# Fitting a helical minibinder to a SpxH family adapter

How can a small helical protein cover a hydrophobic patch while accommodating the charges around it? That is the problem posed by this site on a ClpXP adapter SpxH family protein from Bacillaceae. The binder has 82 residues and faces the target with helices 2 and 3.

Target: MSVNQTGPKHNHTQPKEAQYSFFDLLKKPIEIYMFTDPLCPEAWSLDPIMRKLQLEYGRFFTIRPILTGKWSYIYQDDLHTPKKLKAQWEKTACVTGVCCDGDLWIENPVSYPVNVSIAIKTAELQGIKAGRRYLRKVQEKLFLYKTDISTDDELIQIAQDVHLDIDEFKRDLHSDTAKKALRCDLNLTKEMDVDHTPSLVFFNEDDEDEGLKLSGAIRMRFMSKF

Starting binder: GEEEFMRREIKILRKLVAEGASDSELLEALLNFPDNLREMAREVTGDPEEQERIFSKYLKEYVKAAIKLQREQRARDAERNR

This is the structural model for those sequences.
């Protein structure tokens, strides 16, 4: 911060120290908890909106991804057959207009869903912005390029693509720390009574404990504005 | 002015909530508000620092109002379903 200027002092308005204090008071962002899952196409449908908020209004919002696990454990029961997973993605594409091809679940299914979630938490150990970059790159490769991004090689390549510390990422990827971070997200999802992926919770931290909880996909007509 | 703008925006939000707007419809309203607020701030002043102050202040007020309206609607719905 360059509050001590060496140039001529002929400005007849406020001193820079006063501006500095004034700006600090006005910069407290609204927190958005984004309850999401990397394999959820409905959550992917929010990407253009969340990107607009970040690009245009980013100093007024902090976006915190919280992983719900909705798609992390799909292979642990018989209710998530390839045909059913395909149908779920196709329904979402129809309703929202989001780009996701359900044939992925037949042709090149995600091998290790939980490992994708753990990798996002691993990236987040290098900062919340790093975690957000990692999440978005996962979604791009999955939804746009239909890549099984869930192998260690792919997860490490993504960390490289978004410029993370690779040695740190490799150490943390299978650590108890990363697994605990995912478990904390799952617990928070329960504690906040979030029963739909995605959900957005807007907090005004000045006054409120609970926030504004809004669930569901953005409708197709609204998406056409992006 | 600023206060008239906010009164109108809160009235619209209150009507949406009272009419049973879905979460998607409320989200759309909440995501459109920053653009409307930016336009209002630019009409009120040409000073970027003042525009930012107005934006931050009224964004927080709008979110606070949305939280209050949703909480009140949930309480009314719980009473009706008792």
């Amino acid at each position: 911060m360059s509050v001590n200027q060496t140039g001529p002092k002929h400005n007849h308005t406020q001193p820079k120290e006063a501006q500095y204090s004034f700006f600090d008071l006005l910069k407290k962002p609204i927190e958005i908890y984004m309850f999401t899952d990397p394999l959820c196409p409905e959550a992917w449908s929010l990407d253009p909106i969340m990107r607009k908020l970040q690009l245009e209004y980013g100093r007024f919002f902090t976006i915190r991804p919280i992983l719900t696990g909705k798609w992390s454990y799909i292979y642990q029961d018989d209710l998530h057959t390839p045909k059913k997973l395909k149908a779920q993605w196709e329904k979402t594409a129809c309703v929202t207009g989001v780009c996701c091809d359900g044939d992925l679940w037949i042709e090149n299914p995600v091998s290790y869903p939980v490992n994708v979630s753990i990798a996002i938490k691993t990236a987040e150990l290098q900062g919340i912005k790093a975690g957000r970059r990692y999440l978005r790159k996962v979604q791009e490769k999955l939804f746009l390029y239909k890549t099984d991004i869930s192998t260690d090689d792919e997860l490490i390549q993504i960390a490289q693509d978004v410029h993370l510390d690779i040695d740190e990422f490799k150490r943390d990827l299978h650590s108890d720390t990363a697994k605990k971070a995912l478990r904390c997200d799952l617990n928070l999802t329960k504690e906040m009574d979030v029963d739909h992926t995605p959900s957005l919770v807007f907090f005004n931290e000045d006054d409120e404990d609970e926030g504004l909880k809004l669930s569901g996909a953005i409708r197709m007509r609204f998406m056409s504005k992006f | 002015g600023e206060e008239e703008f906010m009164r109108r925006e809160i009235k619209i939000l209150r009507k949406l909530v009272a009419e049973g707007a879905s979460d998607s419809e409320l989200l759309e309203a909440l995501l459109n508000f920053p653009d409307n607020l930016r336009e209002m701030a630019r009409e009120v002043t040409g000073d970027p620092e003042e525009q930012e102050r107005i934006f931050s202040k009224y964004l927080k007020e709008y979110v606070k109002a949305a939280i209050k309206l949703q909480r009140e609607q949930r309480a009314r719905d719980a009473e009706r379903n008792r």

Every structure and outcome here is a computer prediction, with no laboratory measurement behind it. All substitutions are in the binder, and each mutant is built from and compared with the current lead, initially the starting design.

## The hydrophobic face and its polar rim

Q: Do Leu31 to Lys and Leu59 to Glu together strengthen binding?

A: No, predicted binding is far weaker. Leu31 originally rests against target Ile49, Leu53 and Phe222, and Leu59 against target Ile30 and Phe61. The mutant cannot be placed reliably. Burying charges on these nonpolar surfaces is plausibly costly, though either substitution could be responsible.

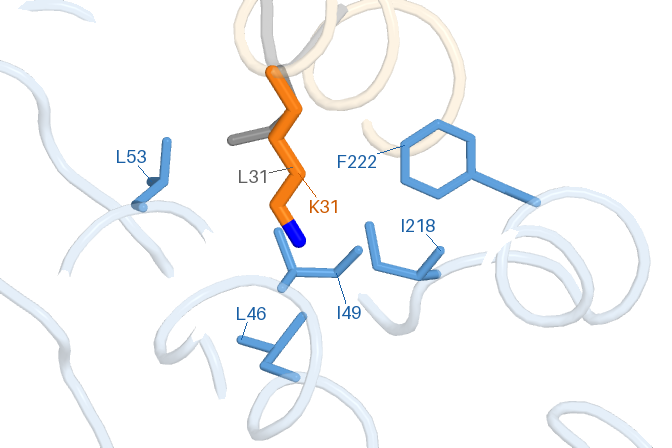
Leu31 to Lys, overlaid on the earlier pose near target Ile49, Leu53 and Phe222, with the old side chain gray, the new one orange and target residues blue. The close-ups each come from a single predicted structure, whose polar contacts are dashed; the description keeps to bonds found in a majority of the models.

Q: Is Leu30 to Tyr with Glu49 to Leu positive, negative or null for affinity?

A: Negative, most likely. Tyr30 keeps target Leu212 but trades Phe202 for Leu214, while Leu49, replacing an unengaged glutamate, only grazes the target. Binder Leu26 and Leu27 also lose hydrophobic contacts, so the larger ring may be disturbing its neighbors.

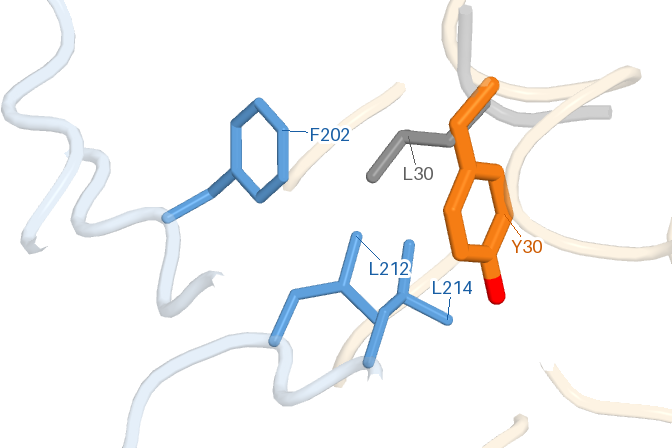
Leu30 to Tyr beside target Phe202, Leu212 and Leu214.

Q: How does the Asn32 to Asp mutant bind compared with the current lead?

A: About equally, in the prediction. Asn32 skims target Phe222 and Lys225, whereas Asp32 forms a salt bridge with Lys225. Binder Glu25 and Glu28 also pair with target Arg219. Water competes for such peripheral charges, which may explain the lack of benefit.

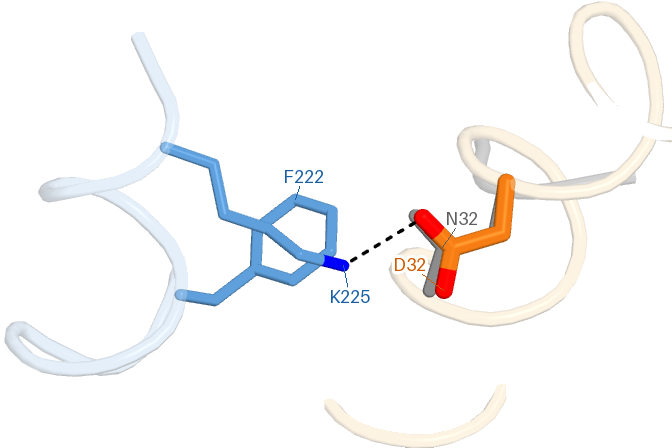
Asn32 to Asp beside target Phe222 and Lys225.

Q: Is the mutant with Asp35 to Gln and Lys60 to Tyr predicted to bind more strongly?

A: No, it appears to bind far more weakly. Gln35 loses aspartate's salt bridge to target Lys52 and hydrogen bonds to Tyr57, and binder Arg38 loses its bonds to target Glu56 and Tyr57. Tyr60 meets target Pro29 but gives up lysine's links to Asn204 and Asp206. Two polar anchors go at once, so their shares are unclear.

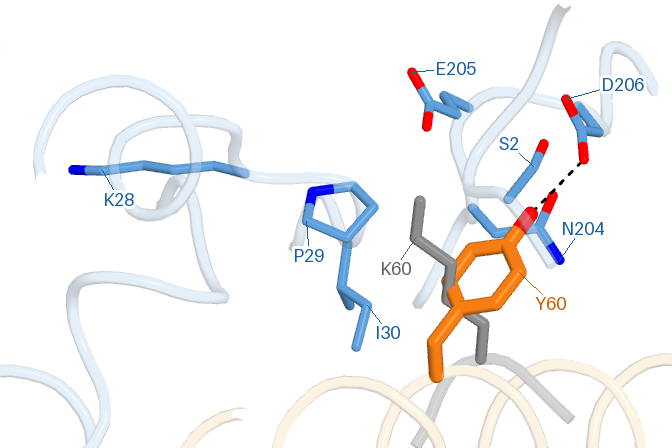
Lys60 to Tyr near target Pro29, Asn204 and Asp206.

## Helix 3 near target Phe60

Q: Glu49 to Val: good idea or bad idea for binding?

A: Neither, really; predicted binding holds steady. Neither side chain has a lasting target contact, and binder Glu52 loses some packing without evident cost.

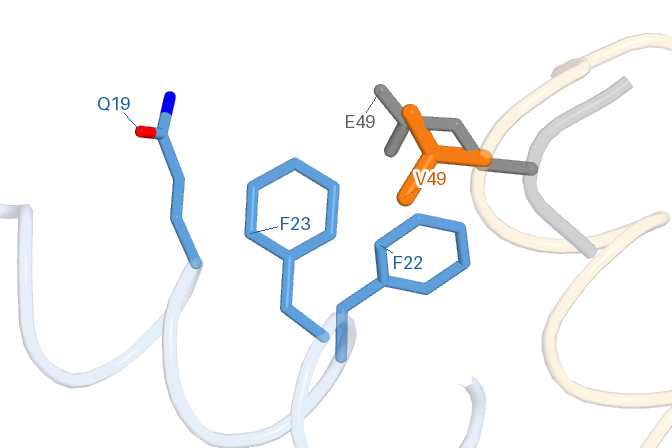
Glu49 to Val near target Gln19, Phe22 and Phe23.

Q: Do Glu52 to His and Arg53 to Tyr strengthen binding?

A: No, modelled binding stays about the same. His52 still lies against target Arg59 and Phe60, and a hydrogen bond to Arg59 replaces the salt bridge, perhaps adequately. Position 53 engages nothing steadily before or after.

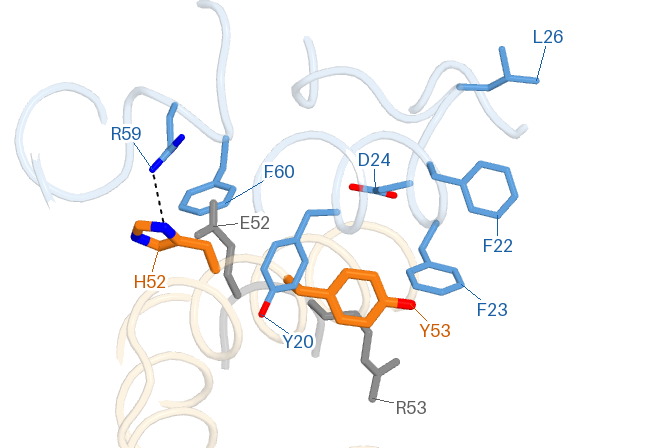
Glu52 to His and Arg53 to Tyr near target Phe23, Arg59 and Phe60.

Q: Is Ser56 to Arg positive, negative or null for affinity?

A: Positive, most likely. Serine reaches only target Phe60. Arginine also lies along Phe23, Leu26 and Pro29, hydrogen-bonds to the Lys27 backbone and pairs with Glu205. Its long stem and charged tip seem to suit this mixed surface. Although binder Leu31 loses target Phe222, this mutant becomes the current lead.

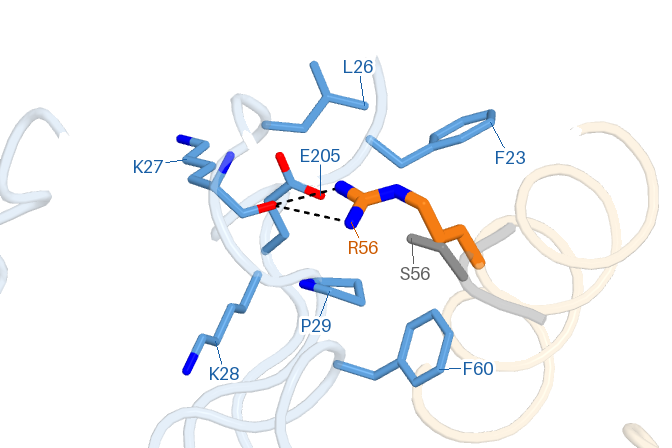
Ser56 to Arg among target Phe23, Leu26, Lys27, Pro29, Phe60 and Glu205.

## Across both binding helices

Q: How does the mutant with Leu31 to Gln and Leu59 to Arg compare with the current lead?

A: It is predicted to bind far more weakly. Leu31 had covered target Ile49 and Leu53, and Leu59 target Ile30, Phe60 and Phe61. With both made polar, no dependable binding arrangement emerges, again suggesting that at least one must stay hydrophobic.

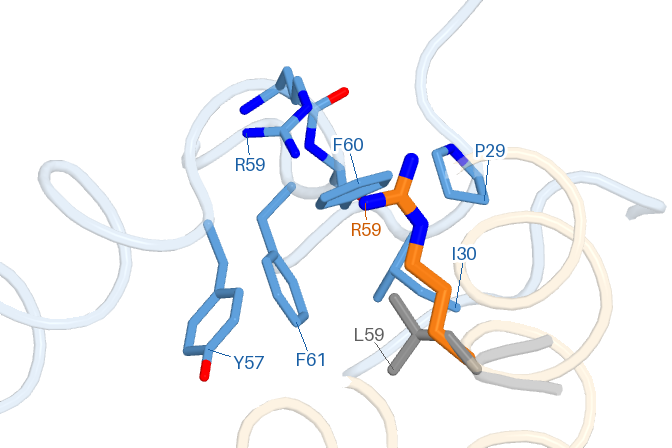
Leu59 to Arg, overlaid on the earlier pose near target Ile30, Phe60 and Phe61.

Q: Is the mutant with Glu49 to Asp and Ile67 to Ala predicted to bind more strongly?

A: No, it appears comparable. Asp49 loses the contact glutamate now makes with target Phe23, but Ala67 still meets target Gly211 and Leu212, so isoleucine's bulk seems dispensable. Binder Asp35 and Arg38 lose salt bridges while keeping their hydrogen bonds to target Tyr57.

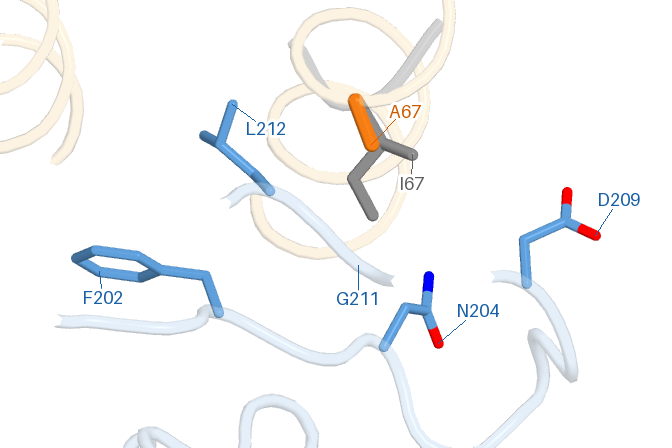
Ile67 to Ala beside target Gly211 and Leu212.

Q: Leu31 to Lys with Arg74 to Glu: good idea or bad idea?

A: Neither; predicted binding holds steady. Lys31 keeps target Ile49 and exchanges Leu53 for Lys52, its stem perhaps standing in for leucine. Glu74 forfeits arginine's salt bridge to target Glu210. Tolerance of Lys31 points to position 59 in the earlier collapses, although the background differs.

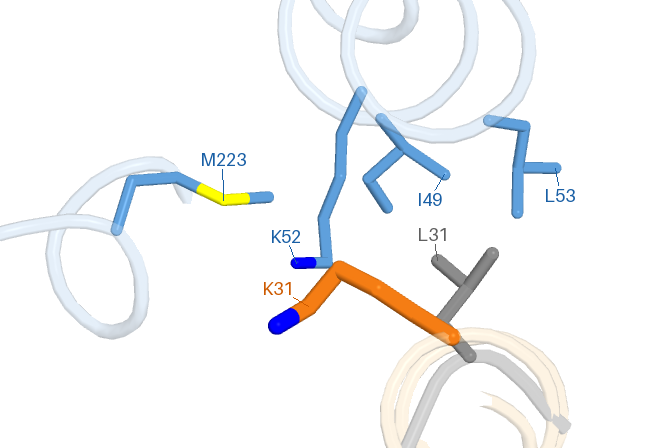
Leu31 to Lys beside target Ile49, Lys52 and Leu53.

Q: Do Asn32 to Asp and Val63 to Met strengthen binding?

A: No, predicted binding gets weaker. Asp32 again pairs with target Lys225. Met63 adds target Phe202 to valine's Ile30 contact, but binder Ala66 loses target Leu212. Since Asp32 alone was neutral in the starting design, crowding by methionine is the likelier cause.

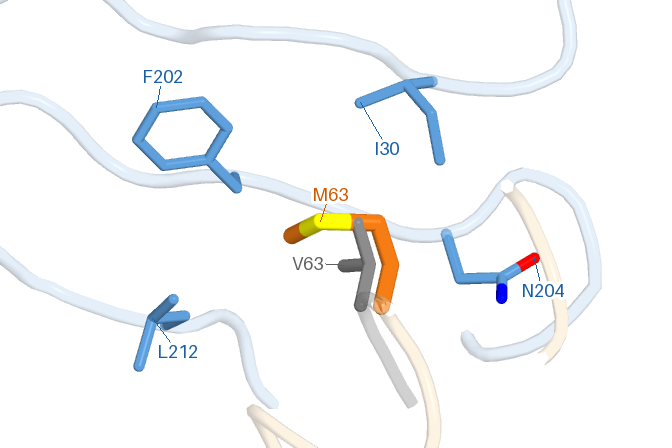
Val63 to Met among target Ile30, Phe202 and Leu212.

## The far end of helix 3 and the interface flanks

Q: Is Asn81 to Arg positive, negative or null for affinity?

A: Null, most likely. Near the binder's C-terminus, neither residue engages the target.

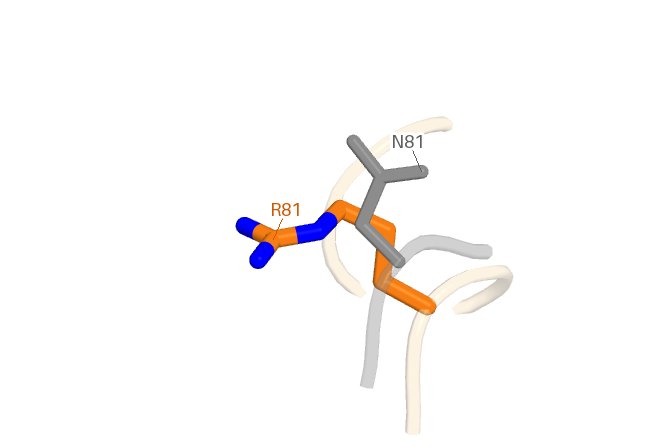
Asn81 to Arg, with no target residue near enough to draw.

Q: How does the Ala75 to Val mutant compare with the current lead?

A: It is expected to bind about as tightly. Like alanine, valine finds no target surface to cover here.

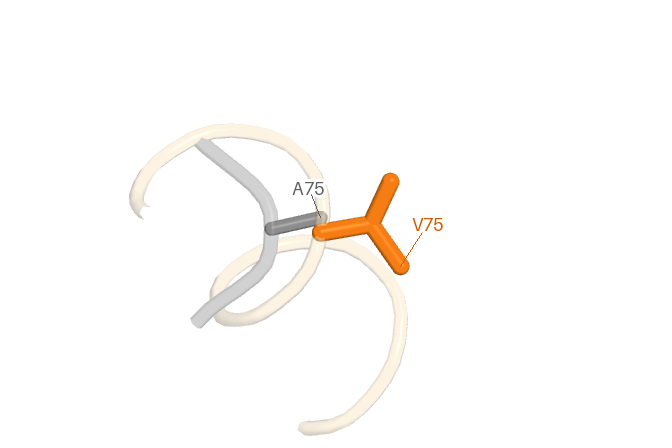
Ala75 to Val, with no target residue within drawing range.

Q: Is the mutant with Glu49 to Tyr and Gln70 to Tyr predicted to bind more strongly?

A: No, it appears to bind more weakly. Position 49 trades target Phe23 for a glancing contact with Leu25. Tyr70 keeps target Leu212 but loses glutamine's hydrogen bond to the Lys213 backbone, and binder Ala66 loses target Leu212. That missing bond may matter, but neither substitution is isolated.

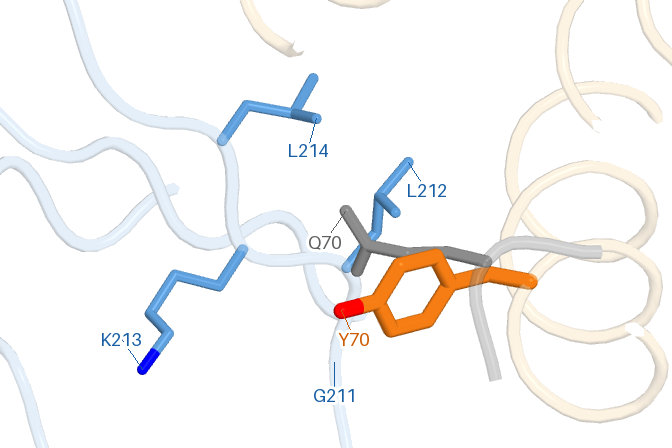
Gln70 to Tyr beside target Leu212 and Lys213.

Q: Leu27 to Tyr with Asp35 to Tyr: good idea or bad idea?

A: Bad idea; predicted binding drops sharply, and the binder shifts. Tyr27 keeps target Leu200 and Leu214, hydrogen-bonding to the latter's backbone, but loses Phe202 and Ile218. Tyr35 gives up aspartate's salt bridges and hydrogen bonds, and binder Arg38 releases target Glu56 and Tyr57. As with Gln35, that network unravels, though Tyr27 may contribute.

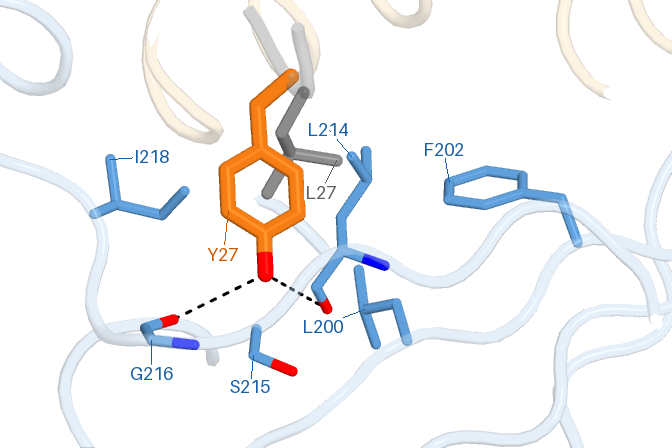
Leu27 to Tyr among target Leu200, Phe202, Leu214 and Ile218.

Q: Do Pro34 to Leu and Asn81 to Arg strengthen binding?

A: Yes, predicted binding strengthens. Leu34 retains proline's packing and backbone hydrogen bond with target Tyr57 and also reaches Phe61. Arg81 still contacts nothing and was neutral alone, so leucine probably earns the credit by covering more aromatic surface. Both substitutions are kept.

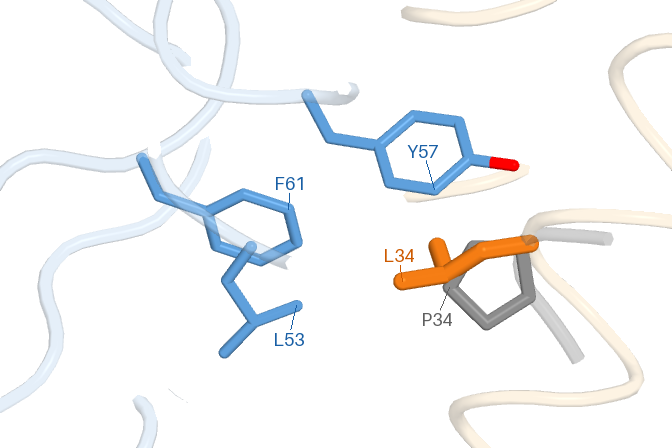
Pro34 to Leu beside target Leu53, Tyr57 and Phe61.

## What the target asks of a binder

The best design overall carries Ser56 to Arg, Pro34 to Leu and Asn81 to Arg, and is predicted to bind better than the start.

Final binder: GEEEFMRREIKILRKLVAEGASDSELLEALLNFLDNLREMAREVTGDPEEQERIFRKYLKEYVKAAIKLQREQRARDAERRR

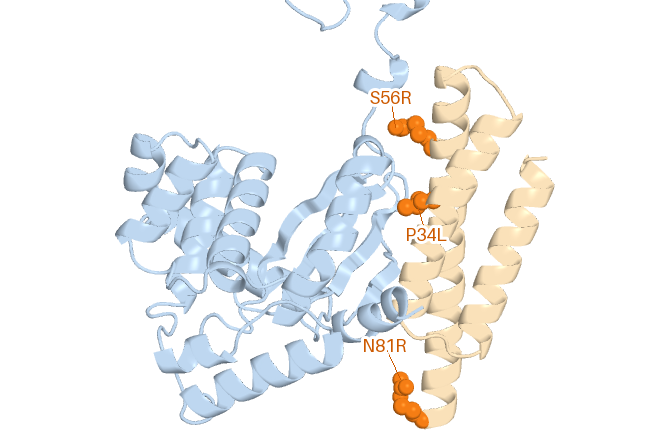
The final complex, with the target pale blue, the binder pale orange and side chains that differ from the start as orange spheres.

The predictions favor a hydrophobic center, with binder Leu34 and Leu59 against target Phe61, flanked by aliphatic residues at binder positions 27, 30 and 63. Binder position 56 benefits from arginine, which spans nonpolar surface to reach polar partners. Around the rim, the models favor keeping binder Asp35 and Arg38 bonded to target Tyr57, and binder Lys60 and Gln70 bonded to target Asn204 and Lys213, respectively.

Paired substitutions suggest avoiding charge at binder position 59, replacement of Asp35, and extra bulk at 27, 30, 63 or 70. Binder positions 31, 52 and 67 tolerate some change, while an added salt bridge at 32 or substitutions at 75 and 81 bring no predicted gain.